# Shaping a nanobody against a Roadblock/LAMTOR2 domain protein

The target is a Roadblock/LAMTOR2 domain-containing protein from an Acidobacteriota bacterium.

Target sequence: MAIPLKIYYYKSRFGGVKDTGIDGRVGMEIPNFKLEAEEYEKILLVLASLHQKLKADSVFLINRTGQEIAHEGSSNRFDVQALSSLAASNLAATFGLASVIGEREFERIYHKGEKTNILMSPIGEFAFLLFLLRDREEHDLDLKAIRHASLILEDVLKKCSRRLRPGRR

Starting nanobody, numbered sequentially rather than by an antibody scheme: QVQLVESGGGLVQPRGSLRLSCAASGFTFGDYYMSWYRQAPGKEREMVSTIDYDGSFTNYSDSVKGRFTISRDNAKNTVYLHMNSLKPEDTAVYYCNALGPGNAPWGQGTQVTVSS

A model of the two together, with the target as the first chain:
Amino acid sequence: MAIPLKIYYYKSRFGGVKDTGIDGRVGMEIPNFKLEAEEYEKILLVLASLHQKLKADSVFLINRTGQEIAHEGSSNRFDVQALSSLAASNLAATFGLASVIGEREFERIYHKGEKTNILMSPIGEFAFLLFLLRDREEHDLDLKAIRHASLILEDVLKKCSRRLRPGRR
Amino acid sequence: QVQLVESGGGLVQPRGSLRLSCAASGFTFGDYYMSWYRQAPGKEREMVSTIDYDGSFTNYSDSVKGRFTISRDNAKNTVYLHMNSLKPEDTAVYYCNALGPGNAPWGQGTQVTVSS
């Protein structure tokens, strides 16, 4: 199916997110990606490339709080919100594991299933990729494609994060 | 210094063909997705086509799909747009741009004019 050409300006998927004000208070900031239409288009192009190169059933970009940012491929066979939330919890638990043994973070998390495998790959500090793969072993994966995509996605997300933290320039 | 230089534009009759080139320098070309954009008078710049770093993935807007072909030559640090079956609606300044770590500036573009 072709990618929709109509560019949507994207509001947060959290719903009900309010402007935290312009008074400059330093406090808790709820992570919220307000994506410009151009940034969302770039994300979708990268996910489409990954979907093709890895021959994945689906590719998801998910923030660290378990909310889907975007996806490519089939998503109507399962509860995407539950998948995204559980995957984020899984990633957080593995960060805890890494900390206990003195690692900064693991590069990838791979779950081998009978029919479907899951590959999760962190993207900087705000998000991760999740791949649904059939009949793909980890050693068969195009890790170069994942690395290239991760660098691009991290750069895009860093720019979005800076807009959510109004600083003096 | 990062530079993108577009060329190959010109005046062409409807249903004609053109090949645009974009020469890149100042960055590791093989690490970047390359895109063609166009901007018609009074309109916003719009993406026309994208090709990934090794050329194995391409994408096209619906308005050009089937008529335009994007390609790249990493040995020459160049991306191409082959335009066939040109229509007056394709009249615009065409720009290339790079998607990858960091930012690339826009070039001057190359004018494509399809006579009515």

Every structure here is computed rather than measured, so read each effect on binding as a prediction.

## The CDR2 region

What should we expect from changing the binder's aspartate 52 to alanine? Predicted binding is far weaker than in the starting design. Asp52 forms a hydrogen bond with the target's Ser49 and a salt bridge with its Lys53, whereas alanine only grazes Ser49. The binder's neighboring Tyr53 also loses touch with that lysine. The carboxylate appears to anchor this loop, and the starting sequence remains the working design.

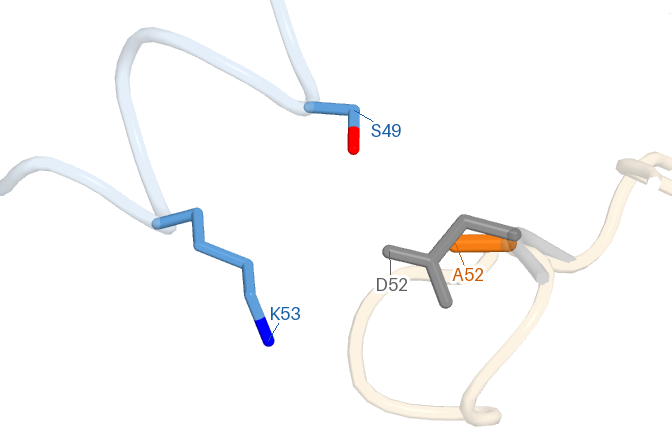
Aspartate 52 to alanine, with the old side chain in gray, the new one in orange, and target Ser49 and Lys53 in blue. The close-ups each come from a single predicted structure, whose polar contacts are dashed; the text goes by what most predictions agree on, which may be fewer bonds.

Does changing threonine 50 to tyrosine raise binding? It doesn't; it lowers predicted binding, so threonine stays. Both side chains rest against the target's Leu45, and the mutant even adds contacts, from binder Asp31 to target His148 and from binder Tyr53 to target Ala145. The contacts do not explain the loss, though a bulky ring may be hard to accommodate here.

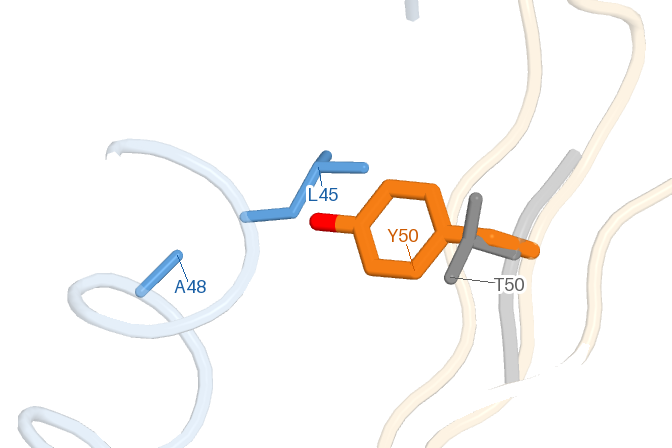
Threonine 50 to tyrosine, beside target Leu45 and Ala48.

Would changing aspartate 54 to proline strengthen the binder's grip? No, the modeled grip is much weaker, and Asp54 is kept. Its salt bridge to the target's Lys53 disappears, and proline finds no lasting contact. The binder's Ser56 loses its hydrogen bond to the same lysine, while Tyr53 trades its packing for a backbone hydrogen bond. Both the missing charge and proline's constrained backbone may contribute.

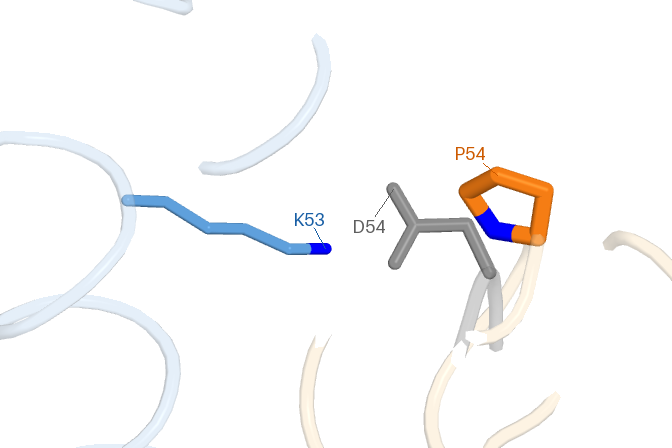
Aspartate 54 to proline, shown with target Lys53.

How is a change of tyrosine 53 to leucine expected to fare? Binding is likely impaired in the model, so tyrosine remains. Tyr53 lies against the target's Lys53 and His148, while leucine reaches only the histidine. A flat aromatic ring may suit the surface around His148 better than a branched side chain does.

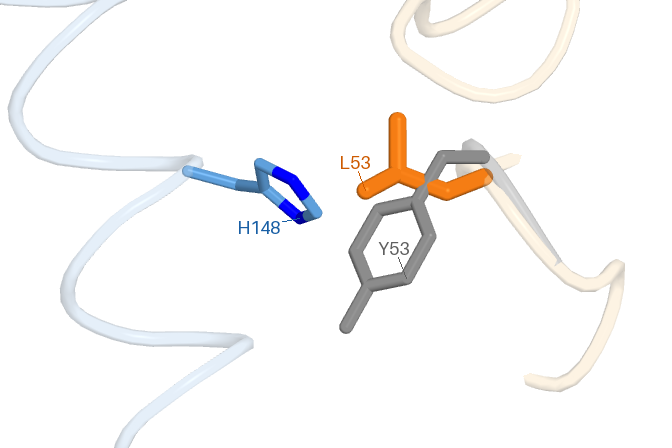
Tyrosine 53 to leucine near target His148, with the old binder laid onto the new pose.

## Position 33 in CDR1

Does binding rise when we change tyrosine 33 to glycine? No, it is predicted to fall, and the change is dropped. Tyr33 covers the target's Val46, Ser49 and Ile152 and forms a hydrogen bond with the serine. Glycine holds none of these, and the binder's Leu99 also parts from Ile152. Removing the ring probably leaves a largely nonpolar patch poorly covered.

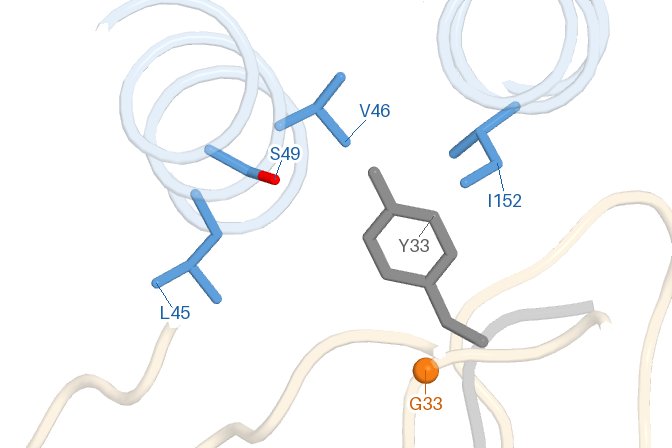
Tyrosine 33 to glycine, facing target Leu45, Val46, Ser49 and Ile152.

Would changing tyrosine 33 to arginine tighten the hold on the target? No, the predicted hold is far weaker, and Tyr33 stays. The mutant cannot be placed reliably on the target, so there are no new contacts to interpret. Plausibly, a charged group is unwelcome where the ring sat against the target's Val46 and Ile152.

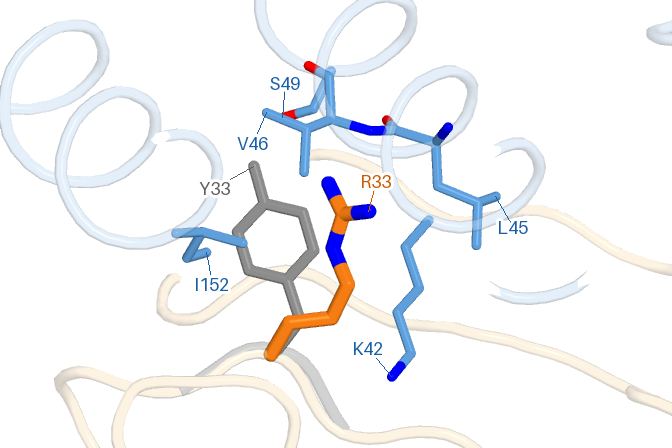
Tyrosine 33 to arginine, with the mutant laid onto the earlier design's pose beside target Lys42, Leu45, Val46, Ser49 and Ile152.

## CDR3 and its surroundings

What is the expected effect of changing alanine 104 to aspartate? Predicted binding improves, and this mutant becomes the working design. Ala104 has no stable partner, but aspartate settles against the target's Lys42 and forms a salt bridge with it. The binder also shifts: its framework Arg45 pairs with target Glu38, and its Tyr33 and Phe57 meet target Leu45. Hydrogen bonds from Tyr33 to target Ser49 and from Asn103 to target Lys159 are lost. The new charge pairs and packing seem to outweigh that cost.

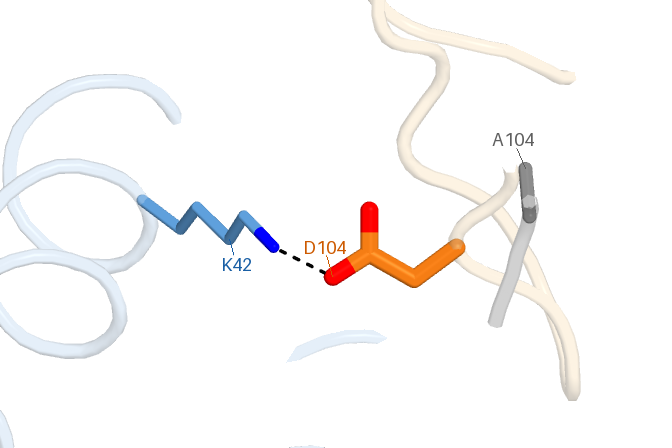
Alanine 104 to aspartate near target Lys42, with the old binder laid onto the new pose.

Does changing leucine 99 to phenylalanine raise binding? It does in the prediction, and Phe99 joins Asp104 in the working design. The ring keeps leucine's contacts with the target's Lys42 and Ile152 and extends to its Leu45. Around that leucine, the binder's Asn59 gains contact as Tyr33 and Phe57 lose it, and Tyr33 recovers its hydrogen bond to target Ser49. The longer reach to Leu45 is a likely source of the gain.

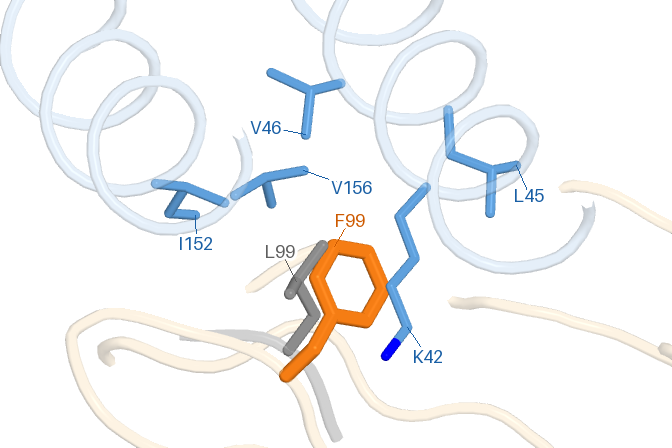
Leucine 99 to phenylalanine, among target Lys42, Leu45, Val46, Ile152 and Val156.

Would the grip strengthen if we changed glycine 30 to serine, tyrosine 33 to phenylalanine, serine 56 to aspartate and phenylalanine 99 to tryptophan together? Yes, the computed grip is stronger, and all four changes enter the working design.

In CDR1, Ser30 makes no lasting contact, just like the glycine before it. Phe33 gives up the hydrogen bond to target Ser49 but keeps the ring's packing and adds His148. In CDR2, Asp56 turns a hydrogen bond with target Lys53 into a salt bridge, and in CDR3, Trp99 additionally reaches target Val46. Elsewhere, binder Phe57 meets target Leu45 and binder Pro101 meets target Leu151, while framework Tyr37 loses a hydrogen bond to target Glu41. Fuller nonpolar coverage may help, but no single change can take the credit.

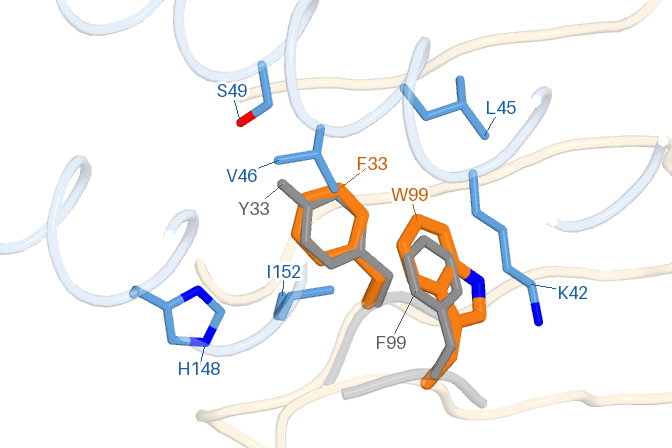
Tyrosine 33 to phenylalanine and phenylalanine 99 to tryptophan, with target Lys42, Leu45, Val46, Ser49, His148 and Ile152.

How should changing tryptophan 99 to leucine compare with this working design? Binding is expected to be weaker, so Trp99 stays. Leucine still touches the target's Lys42 and Ile152 but falls short of Leu45 and Val46. The binder's Tyr37 and Arg45 also let go of target Glu38, and its Phe57 leaves Leu45. Again, reach from position 99 seems to matter.

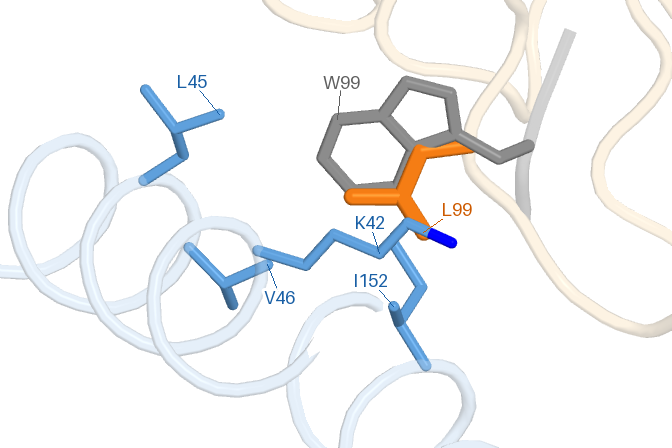
Tryptophan 99 to leucine, beside target Lys42, Leu45, Val46 and Ile152.

## Across the binding loops

Does binding rise on changing tyrosine 53 to lysine, aspartate 56 to glutamate, phenylalanine 57 to tryptophan and glycine 100 to aspartate? It doesn't; predicted binding drops sharply, and none of the changes is kept. Glu56 and Trp57 preserve their predecessors' contacts. The new lysine touches target His148 but no longer target Lys53, and Asp100 loses glycine's faint contact with target Ile152 and Asp155.

The binder's Pro101 gains Asp155, but its Asp31 and Phe33 lose His148, and its Arg45 no longer pairs with target Glu38. Placing a lysine near a lysine and an aspartate near an aspartate could cause repulsion, although the effects cannot be separated.

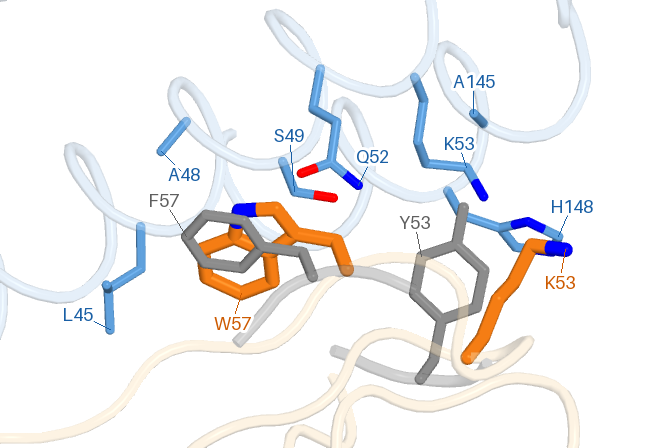
Phenylalanine 57 to tryptophan and tyrosine 53 to lysine, with target Leu45, Ala48, Ser49, Gln52, Lys53, Ala145 and His148.

Would changing aspartate 56 to serine give a firmer grip? No, modeled binding stays roughly where it was, and the working design keeps Asp56. Serine retains the backbone hydrogen bond with target Gln52 and meets target Lys53 with a hydrogen bond in place of a salt bridge. With the binder's Asp52 and Asp54 already paired to that lysine, another negative charge may add little.

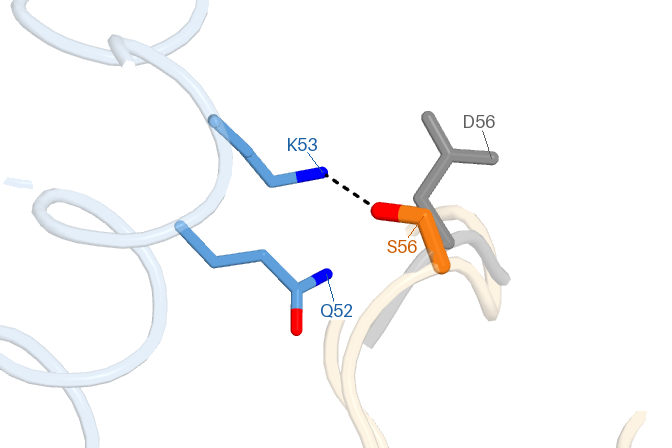
Aspartate 56 to serine, next to target Gln52 and Lys53.

What outcome should we expect from changing glycine 102 to glutamine? Predicted binding is comparable, and glycine remains. Its backbone hydrogen bond to target Asp155 gives way to glancing contacts with Asp155 and Lys159. The binder's Pro101 leaves target Leu151, and its Asp104 comes near the like-charged Asp155. These differences cost little, which suggests a tolerant part of the interface.

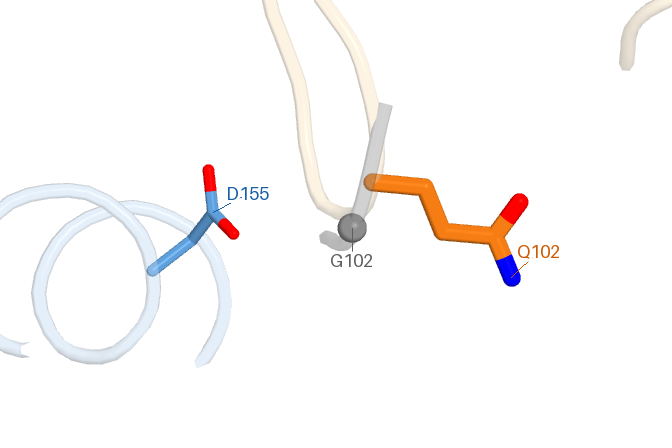
Glycine 102 to glutamine, shown with target Asp155.

Does changing tryptophan 99 to lysine raise binding? It doesn't; computed binding is flat, and Trp99 is retained. Lysine loses the target's Val46 and Ile152 but still lies along Lys42 and Leu45. The binder's Gly100 gains a backbone hydrogen bond to Lys42, its Tyr37 swaps target Glu38 for a hydrogen bond to Glu41, and its Phe33 meets Leu45 as Phe57 and Asn59 withdraw.

Lysine's long carbon chain may partly stand in for a ring, helped by the new hydrogen bonds. Like phenylalanine and tryptophan, and unlike leucine, it reaches the target's Leu45.

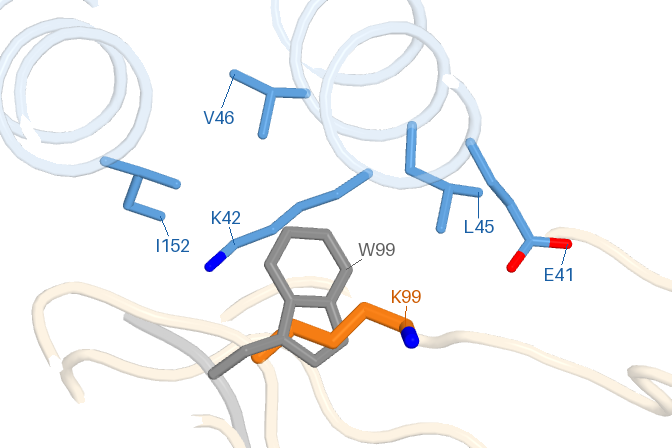
Tryptophan 99 to lysine, among target Glu41, Lys42, Leu45, Val46 and Ile152.

Would changing tyrosine 53 to phenylalanine strengthen the binder's hold? No, the predicted hold is about the same, so tyrosine stays. The ring remains against target His148 and exchanges target Lys53 for Ile152. Meanwhile, binder Gly102 loses its hydrogen bond to target Asp155, and binder Asp104 approaches that acid. Leucine at position 53 also lost the lysine contact but fared worse in its own comparison, so the ring seems more important than either that contact or the hydroxyl.

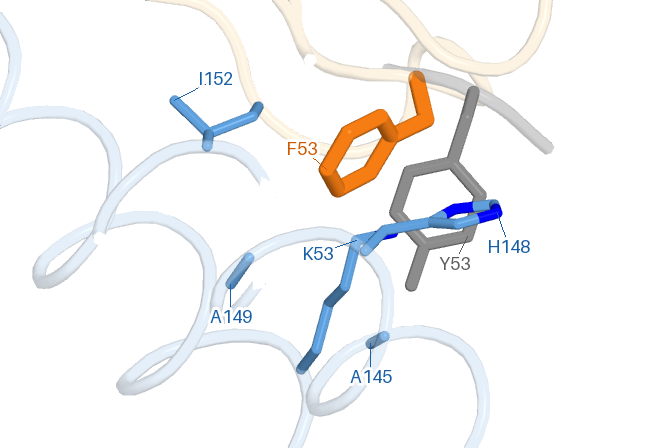
Tyrosine 53 to phenylalanine, with target Lys53, Ala145, His148, Ala149 and Ile152.

What is expected from changing aspartate 31 to tyrosine, aspartate 54 to tryptophan, phenylalanine 57 to tryptophan and asparagine 97 to arginine? Binding is predicted to be severely impaired, and the working design is unchanged. Tyr31 and Trp54 only skim the target, giving up a backbone hydrogen bond to its His148 and a salt bridge to its Lys53, respectively. Trp57 keeps the same partners. Arg97 pairs with target Glu38 but puts a positive charge beside target Lys42, formerly asparagine's hydrogen-bond partner.

The binder shifts, its Tyr37 and Arg45 losing Glu38 and its Phe33 losing His148. Its Asp104 ends up near the like-charged Glu38, though Gly102 gains a backbone hydrogen bond to target Lys159. Disrupted charge pairing is a plausible cause, but it cannot be pinned on one change.

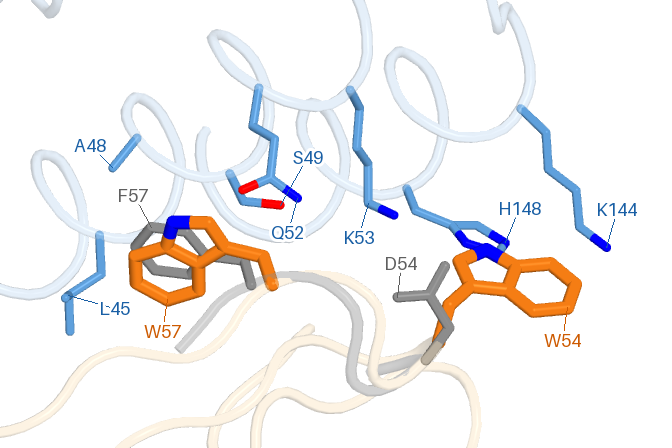
Phenylalanine 57 to tryptophan and aspartate 54 to tryptophan, with target Leu45, Ala48, Ser49, Gln52, Lys53, Lys144 and His148.

## The whole interface

The best design carries Ser30, Phe33, Asp56, Trp99 and Asp104. Its interface is modeled with confidence, and it is predicted to bind far better than the starting nanobody.

Final sequence: QVQLVESGGGLVQPRGSLRLSCAASGFTFSDYFMSWYRQAPGKEREMVSTIDYDGDFTNYSDSVKGRFTISRDNAKNTVYLHMNSLKPEDTAVYYCNAWGPGNDPWGQGTQVTVSS

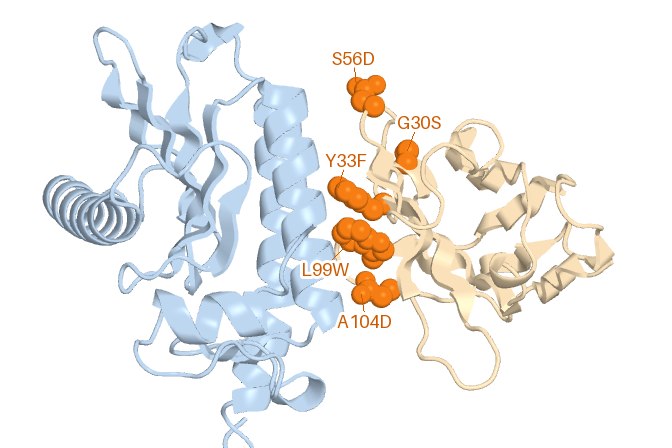
The final complex, with the target in pale blue, the binder in pale orange, and side chains that differ from the start as orange spheres.

The predictions favor a binder that covers the nonpolar surface of the target's helices around Leu45, Val46 and Ile152. That means an aromatic ring at binder position 33 and a side chain at 99 long enough to reach Leu45, where phenylalanine, tryptophan and even lysine serve. They also favor an aromatic ring at binder position 53, against the target's His148.

Around that surface, they favor acidic partners for the target's lysines: Asp52 and Asp54 for Lys53, and Asp104 for Lys42, accompanied by the pairing of framework Arg45 with target Glu38. Binder position 56 accepts serine or aspartate, and 102 accepts glycine or glutamine. The predictions argue against removing the acids at 52 or 54, and against glycine or arginine at 33, tyrosine at 50, and leucine at 53 or 99. More tentatively, since the evidence comes from combined changes, they discourage designs that break the pairing with the target's Glu38.